# Designing a nanobody against Vibrio ureidoglycolate lyase

Target, a Vibrio enzyme that releases urea and glyoxylate: MKTLELEPLTKSGFEPFGEVIETEESDFFFINSESGQRFHGLGEVSVEDDTNPLISIVRAKGVSSSIKIDLLEKHPIGSQAFFPLNGERFIVVVAEGGDEIDESTIKAFVSNGKQGVNYRQNAWHYLLFAWNKDTDFLTVDRAGEDNCIVRHLSEEFIIQL

Starting nanobody: QVQLVESGGGVVQAGGSLRLSCAASGSGYRIYSMAWYRQAPGNVRRLVAAINLGTGSTNYEDSVRGRFTISRDNAENTVSLQMNSLKPEDTAIYYCNVVASRGGSYTAFQSWGQGTQVTVSS

In silico complex, binder last:
Amino acid sequence: MKTLELEPLTKSGFEPFGEVIETEESDFFFINSESGQRFHGLGEVSVEDDTNPLISIVRAKGVSSSIKIDLLEKHPIGSQAFFPLNGERFIVVVAEGGDEIDESTIKAFVSNGKQGVNYRQNAWHYLLFAWNKDTDFLTVDRAGEDNCIVRHLSEEFIIQL
Amino acid sequence: QVQLVESGGGVVQAGGSLRLSCAASGSGYRIYSMAWYRQAPGNVRRLVAAINLGTGSTNYEDSVRGRFTISRDNAENTVSLQMNSLKPEDTAIYYCNVVASRGGSYTAFQSWGQGTQVTVSS
Repeated sequence: MKTLELEPLTKSGFEPFGEVIETEESDFFFINSESGQRFHGLGEVSVEDDTNPLISIVRAKGVSSSIKIDLLEKHPIGSQAFFPLNGERFIVVVAEGGDEIDESTIKAFVSNGKQGVNYRQNAWHYLLFAWNKDTDFLTVDRAGEDNCIVRHLSEEFIIQL
Repeated sequence: QVQLVESGGGVVQAGGSLRLSCAASGSGYRIYSMAWYRQAPGNVRRLVAAINLGTGSTNYEDSVRGRFTISRDNAENTVSLQMNSLKPEDTAIYYCNVVASRGGSYTAFQSWGQGTQVTVSS
């Protein structure tokens, strides 16, 4: 059993897996006679077929005990974005790999409360969970079925919360 | 919510065989993965075997490879673990694991069975 240490969620650290949705250190331009700032293109929604992306809210119960990371999933047909609506921190677990997971690359990131993620198509990640407090996540992902592949990990990983 | 019914555990002599079964039920869910894990006393729960229900691909712990076979039964969302050439070190509580989502949603969750005891005596 291996303990995954939490790393700060950063654009550079998360780059193999997708985008970090945040305004800090992100480019913007002014709109509406400088009464607004648009932080443009923080993530790109992909859909490989003719379905539409959906905007949803996932209400997740908070978890405050240790979490075993037994498996990862990926979405081969589209991207998946999550943004917490209430300023809550959350944890994402990711790994590199193609058809198989490269378990030597598994990482856990913790957000700072002002961040979301957009998982790139085919990025290996753990199932969504909320840290400590119940959290509503704005979610953007593909409508339709058959967009989930699961692989069980051969080593055992744990996050101490 | 997905309901899991496990069966097939029991006591068997070393060298014997058992077949575990796990049926997942629940209207409106899509099942992506089913797996068996085991936990021996004083140890952590470890993967034994898994099957991806979409692709049919399987994965096994090294110590059971060639002895155990996970397969999808004729009944939808039912998997079996055929355990041959059982050894005392296979003694554990065996748990069924399911990864599912509601409808066409990507937001998946796990469900676990209550566990079934397998005891291999010498």

The site combines target strand residues L71, R142, V150 and H152 with loops carrying D70, Y126, L127, D146 and C148. The nanobody meets it with all three CDRs and part of its framework. Numbering runs sequentially along each chain, without an antibody scheme.

All structures and binding effects here are predicted by computation, not measured. Each mutant is built on, and compared with, the best design so far, called the working design. Changes are always in the binder, and the partners they touch belong to the target.

## N52->Y

N52, in CDR2, only grazes target I149, V150 and R151. Tyrosine here is predicted to boost binding, and it enters the working design. Y52 lies against target V150, R151 and H152 and hydrogen-bonds to the H152 backbone. Its ring probably reaches a surface that asparagine is too short to cover. Nearby, binder Y32 gains contact with V150 as binder S33 loses it.

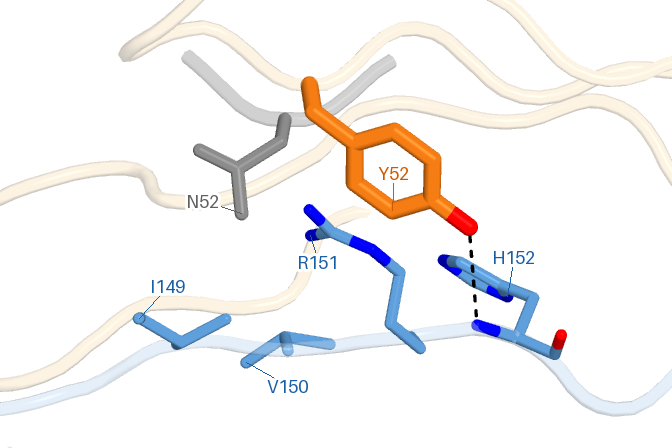
N52->Y beside target I149, V150, R151 and H152, with the old side chain gray, the new one orange and target residues blue. These views use one predicted model apiece and draw its polar contacts as dashes; only those that persist from model to model count as bonds in the text.

## Y106->H + T107->I + A108->S

In CDR3, Y106 lies along target D141 to G144, bonding to the G144 backbone. T107 brushes V58 and Q80, and A108 brushes E73, L127 and C148.

The mutant ranks better, and all three changes are kept. H106 hydrogen-bonds to the target backbone at R142 and G144, and through its own backbone to Q80. I107 settles against the nonpolar V58 and F82, while the S108 hydroxyl bonds to E73. Each suits its surroundings, but their shares of the gain are unknown.

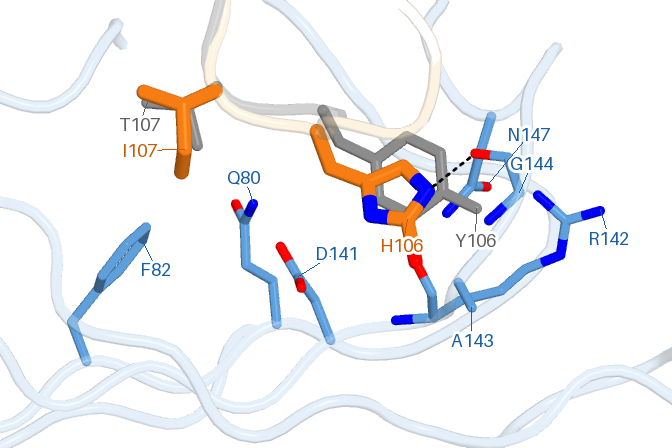
Y106->H and T107->I with target Q80, F82 and D141 to G144.

## Y32->W + H106->W + I107->H

Y32, in CDR1, rests on target C148 and V150, H106 bonds to Q80, R142 and G144, and I107 covers V58 and F82. Together the changes are predicted to diminish binding greatly. W32 adds contact with D146, but W106 keeps only the R142 hydrogen bond and H107 loses F82. The weakened CDR3 contacts are a plausible cause.

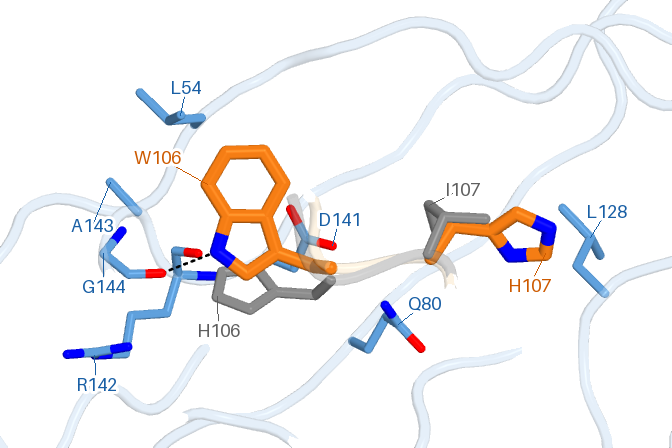
H106->W and I107->H with target L54, Q80 and D141 to G144.

## S33->Y + G104->R

S33, in CDR1, touches target V150 in the working design and hydrogen-bonds to H152. G104, in CDR3, skims G144 and E145. This pair ranks far worse, and the complex cannot be modelled reliably. Tyrosine may not fit the space serine occupies, although the arginine could also be responsible.

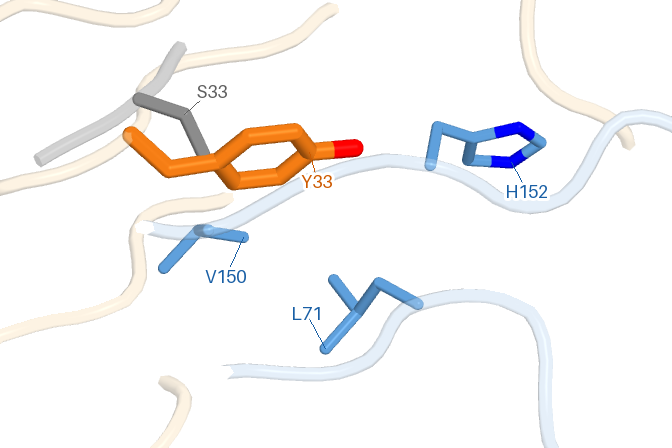
S33->Y near target L71, V150 and H152.

## Y32->I + A50->L + Y52->L

Y32 contacts target C148 and V150, A50 in CDR2 sits against H152, and Y52 spans V150 to H152. Predicted binding falls sharply, leaving no trustworthy pose. Losing two rings and a hydrogen bond may matter, as may crowding H152 with leucine.

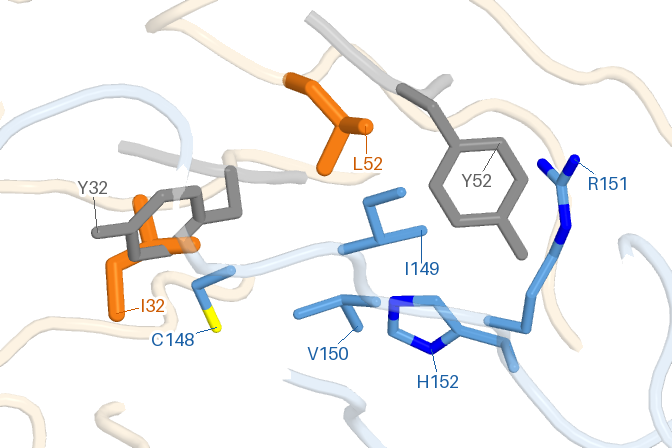
Y52->L and Y32->I along target C148 to H152.

## Y32->M + Y52->R + G104->E

The two tyrosines cover target C148 and V150 to H152, while G104 lies loosely beside G144 and E145. The mutant ranks far worse, with its placement uncertain. Charge repulsion is one possible reason, since R52 would approach target R151 and E104 would approach target E145.

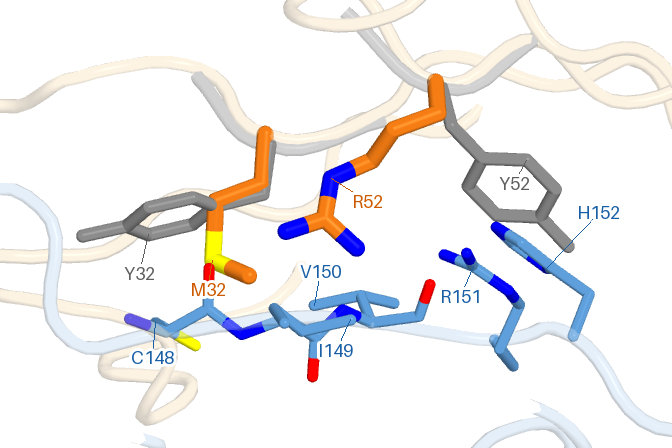
Y52->R and Y32->M, laid onto the working design's pose, beside target C148 to H152.

## A50->G + S108->N

A50 touches target H152, and S108 bonds to E73. These changes are predicted to diminish binding severely, and no dependable pose emerges. Glycine removes the methyl group facing H152, and asparagine may be too long for serine's hydrogen-bond geometry.

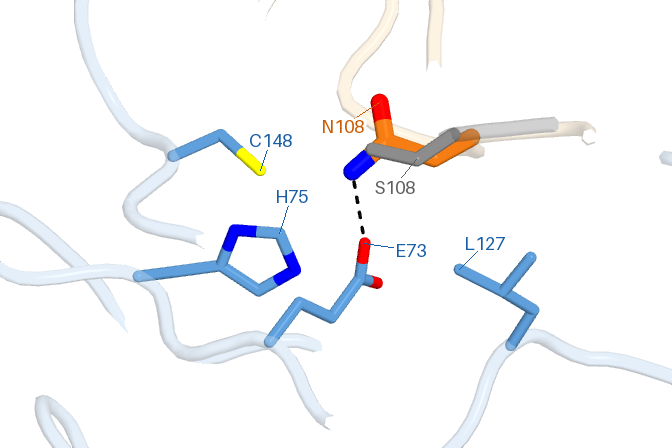
S108->N among target E73, H75, L127 and C148.

## Y32->W + I107->A + F109->N

Y32 meets target C148 and V150, I107 meets V58 and F82, and F109 in CDR3 only grazes L127. The combination ranks worse. W32 and N109 keep their predecessors' contacts, but A107 has no lasting partner and binder H106 loses its bond to Q80. Uncovering the nonpolar patch is the likeliest cost.

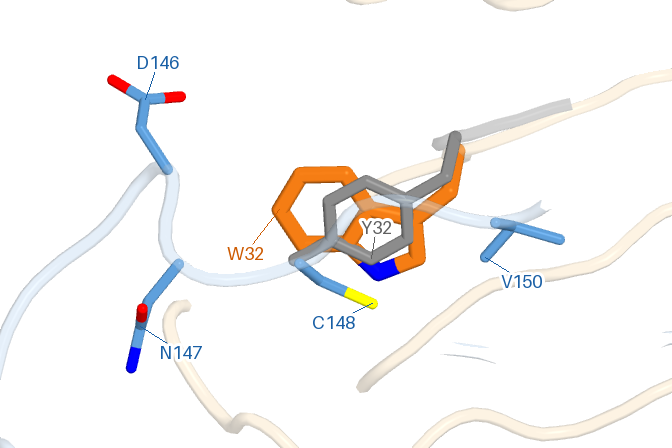
Y32->W beside target D146, N147, C148 and V150.

## Y52->S + N59->S + I107->Y

Y52 lies along target V150 to H152, N59 in CDR2 brushes H152, and I107 rests on V58 and F82. The result ranks far worse. Y107 keeps both partners and adds a hydrogen bond to T139, but S52 merely skims R151, S59 loses touch, and binder Y32 leaves V150. Losing the ring at 52 probably contributes, given its earlier benefit.

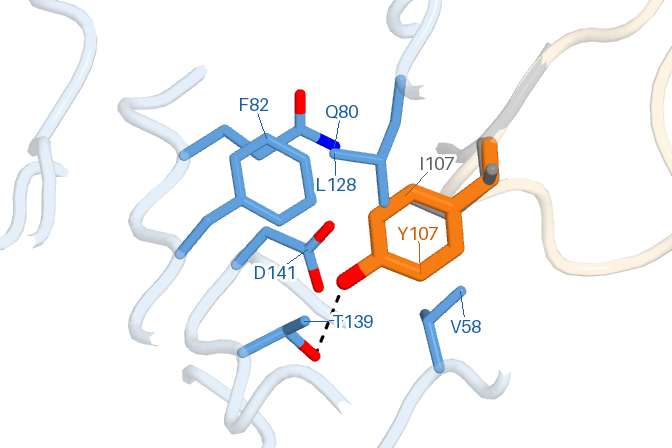
I107->Y with target V58, Q80, F82 and T139.

## S108->Y

S108 hydrogen-bonds to target E73. This change alone is predicted to diminish binding greatly, and the nanobody can no longer be placed with confidence. Tyrosine also has a hydroxyl but holds it much farther out, so the space beside E73 seems to need a small side chain.

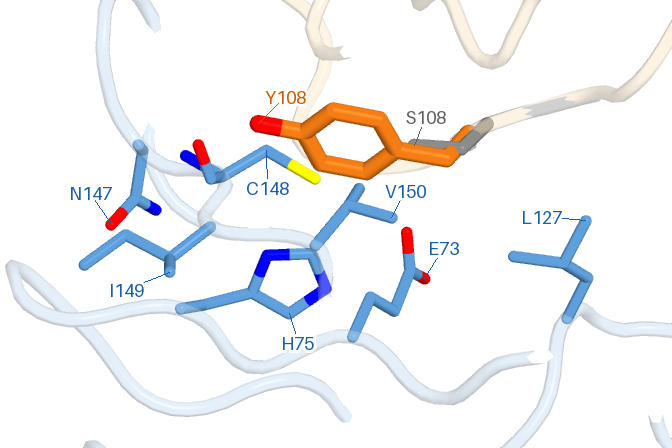
S108->Y, laid onto the working design's pose, among target E73, H75, L127 and C148.

## Y32->F + G104->N

Y32 sits on target C148 and V150, and G104 makes only glancing contact with G144 and E145. The pair ranks far better and joins the working design.

F32 keeps both contacts and adds D146. N104 nestles against G144 and E145 and hydrogen-bonds to the D146 backbone. Binder S101 now bonds to D146 too, while binder R30 trades its D146 salt bridge for a backbone hydrogen bond and pairs with E145. A closer fit around this acidic loop probably explains the gain, though neither change is tested alone.

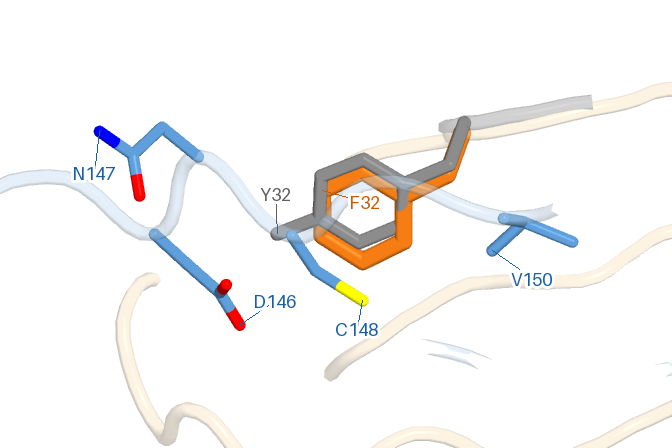
Y32->F beside target D146, N147, C148 and V150.

## F32->N + N104->G

F32 touches target D146, C148 and V150, and N104 holds G144 to D146. Replacing both is predicted to diminish binding substantially. N32 retains only V150, G104 hardly reaches the loop, and binder S101 and H106 lose their bonds to D146. Those bonds appear to depend on one or both replaced residues.

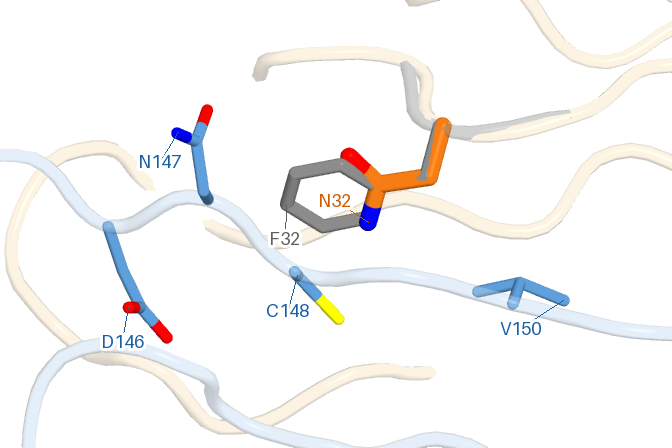
F32->N beside target D146, N147, C148 and V150.

## S101->G + H106->Y + Q110->L

Within CDR3, S101 bonds to target D146, and H106 to Q80, R142, G144 and D146. Q110 touches L71 and L127 and bonds to Y126. This mutant ranks worse. G101 loses its partner, Y106 only brushes C148, and L110 keeps just L71. Binder R30 also loses its bonds to E145 and D146. New contacts from binder I107 to E73, L127 and V150 apparently cannot make up for the missing polar ones.

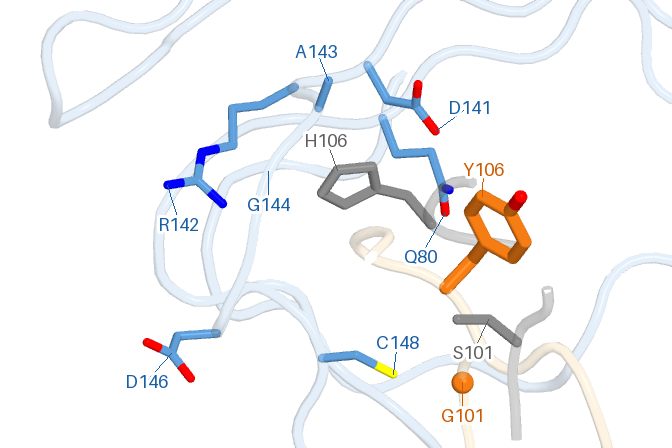
H106->Y and S101->G with target Q80, R142, G144, D146 and C148.

## R30->A + N97->G + F109->L

R30, in CDR1, forms a salt bridge with target E145 and bonds to the D146 backbone. In CDR3, N97 grazes L71 and H152, and F109 grazes L127. Predicted binding drops steeply, with no credible pose. Removing the positive charge may be the cause, but N97 and F109 could also support CDR3's shape.

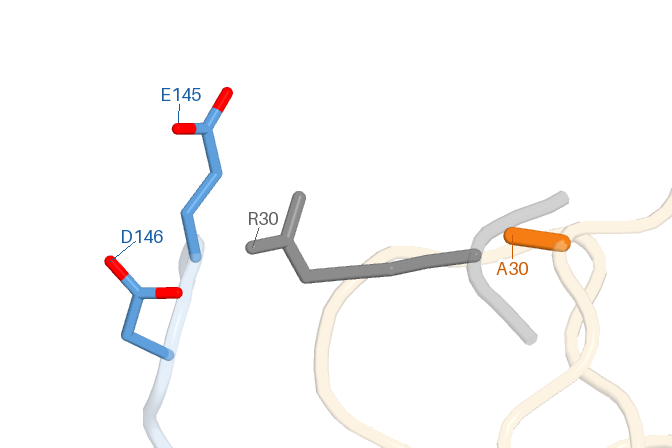
R30->A next to target E145 and D146.

## R30->F + S108->G

R30 engages target E145 and D146, and S108 engages E73. The mutant ranks far worse. Neither new residue holds a steady contact, and the pose shifts. Binder R46 gains a salt bridge to E155, and binder N104 gains bonds to D146 and C148, but these seem a poor exchange for two polar anchors.

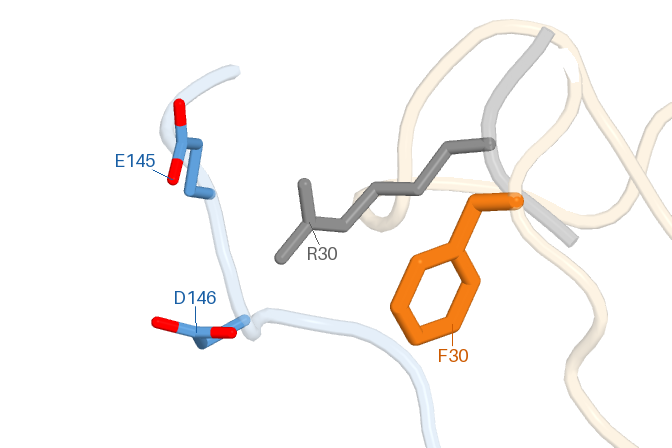
R30->F next to target E145 and D146.

## S33->W + G103->R

S33 contacts target V150 and H152, while G103 in CDR3 lightly touches D146. The changes are predicted to diminish binding heavily, and no reliable complex results. A bulky ring at 33 may again be at fault, but both such mutants also replace a CDR3 glycine with arginine.

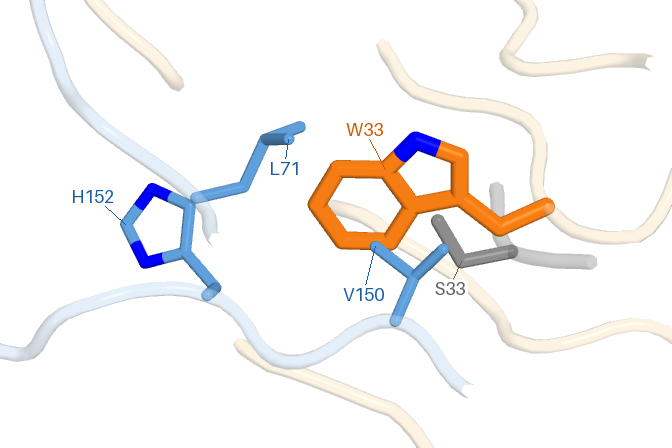
S33->W near target L71, V150 and H152.

## S101->G + G103->A + I107->V

S101 bonds to target D146, G103 skims it, and I107 covers V58 and F82. Together these changes rank far worse. G101 and V107 have no lasting contacts, A103 only brushes G144 and E145, and binder framework residues V44 and R46 lose E156. Small trims may displace CDR3, though the contacts do not explain the size of the drop.

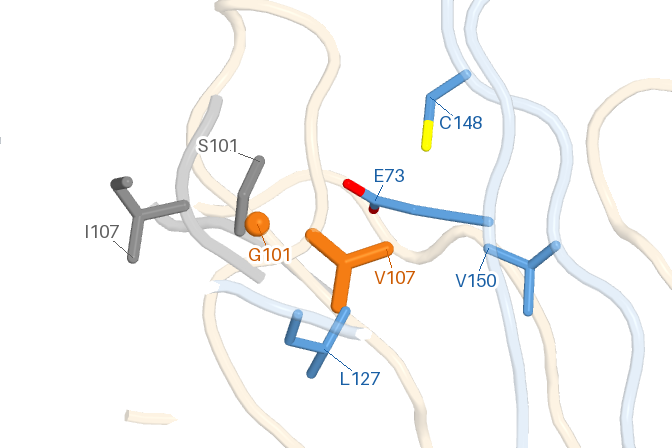
I107->V and S101->G, with the old binder laid onto the new pose, near target E73, L127, C148 and V150.

## The resulting design

The best design carries N52->Y + Y106->H + T107->I + A108->S + Y32->F + G104->N. It ranks far better than the start, and its interface is predicted with confidence.

Final nanobody: QVQLVESGGGVVQAGGSLRLSCAASGSGYRIFSMAWYRQAPGNVRRLVAAIYLGTGSTNYEDSVRGRFTISRDNAENTVSLQMNSLKPEDTAIYYCNVVASRGNSHISFQSWGQGTQVTVSS

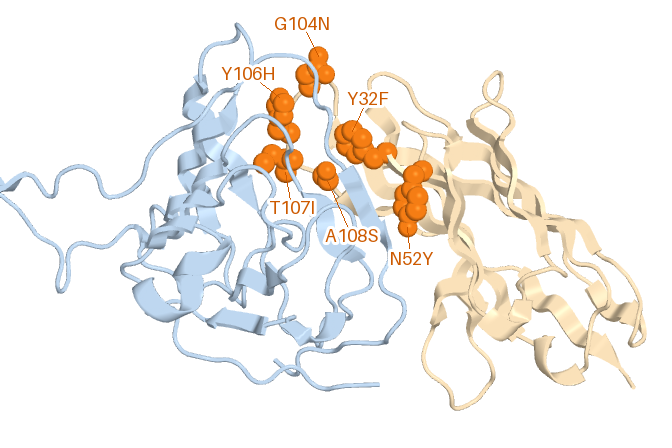
The whole final complex, with the target pale blue, the binder pale orange and side chains that differ from the start as orange spheres.

## What the predictions favor

Along target C148 to H152, the predictions favor aromatic cover from binder Y52 and F32, with small residues at 33 and 50. The acidic loop at target E145 and D146 suits a positive R30 and neutral hydrogen-bonding side chains at 101, 104 and 106. Target V58 and F82 suit a sizeable nonpolar residue such as binder I107, and target E73 suits the short hydroxyl of binder S108.

Binder Q110 adds a bond to target Y126. The framework, never varied, supplies Y37 against target H152 and salt bridges from R45 to target D70 and R46 to target E156.

The predictions argue against bulk at binder 33 or 108, removing the rings at 32 and 52, shrinking 107, and stripping polar groups from the acidic loop's partners. Only the benefit of Y52 and the cost of Y108 rest on single changes; the other preferences are inferred from combinations.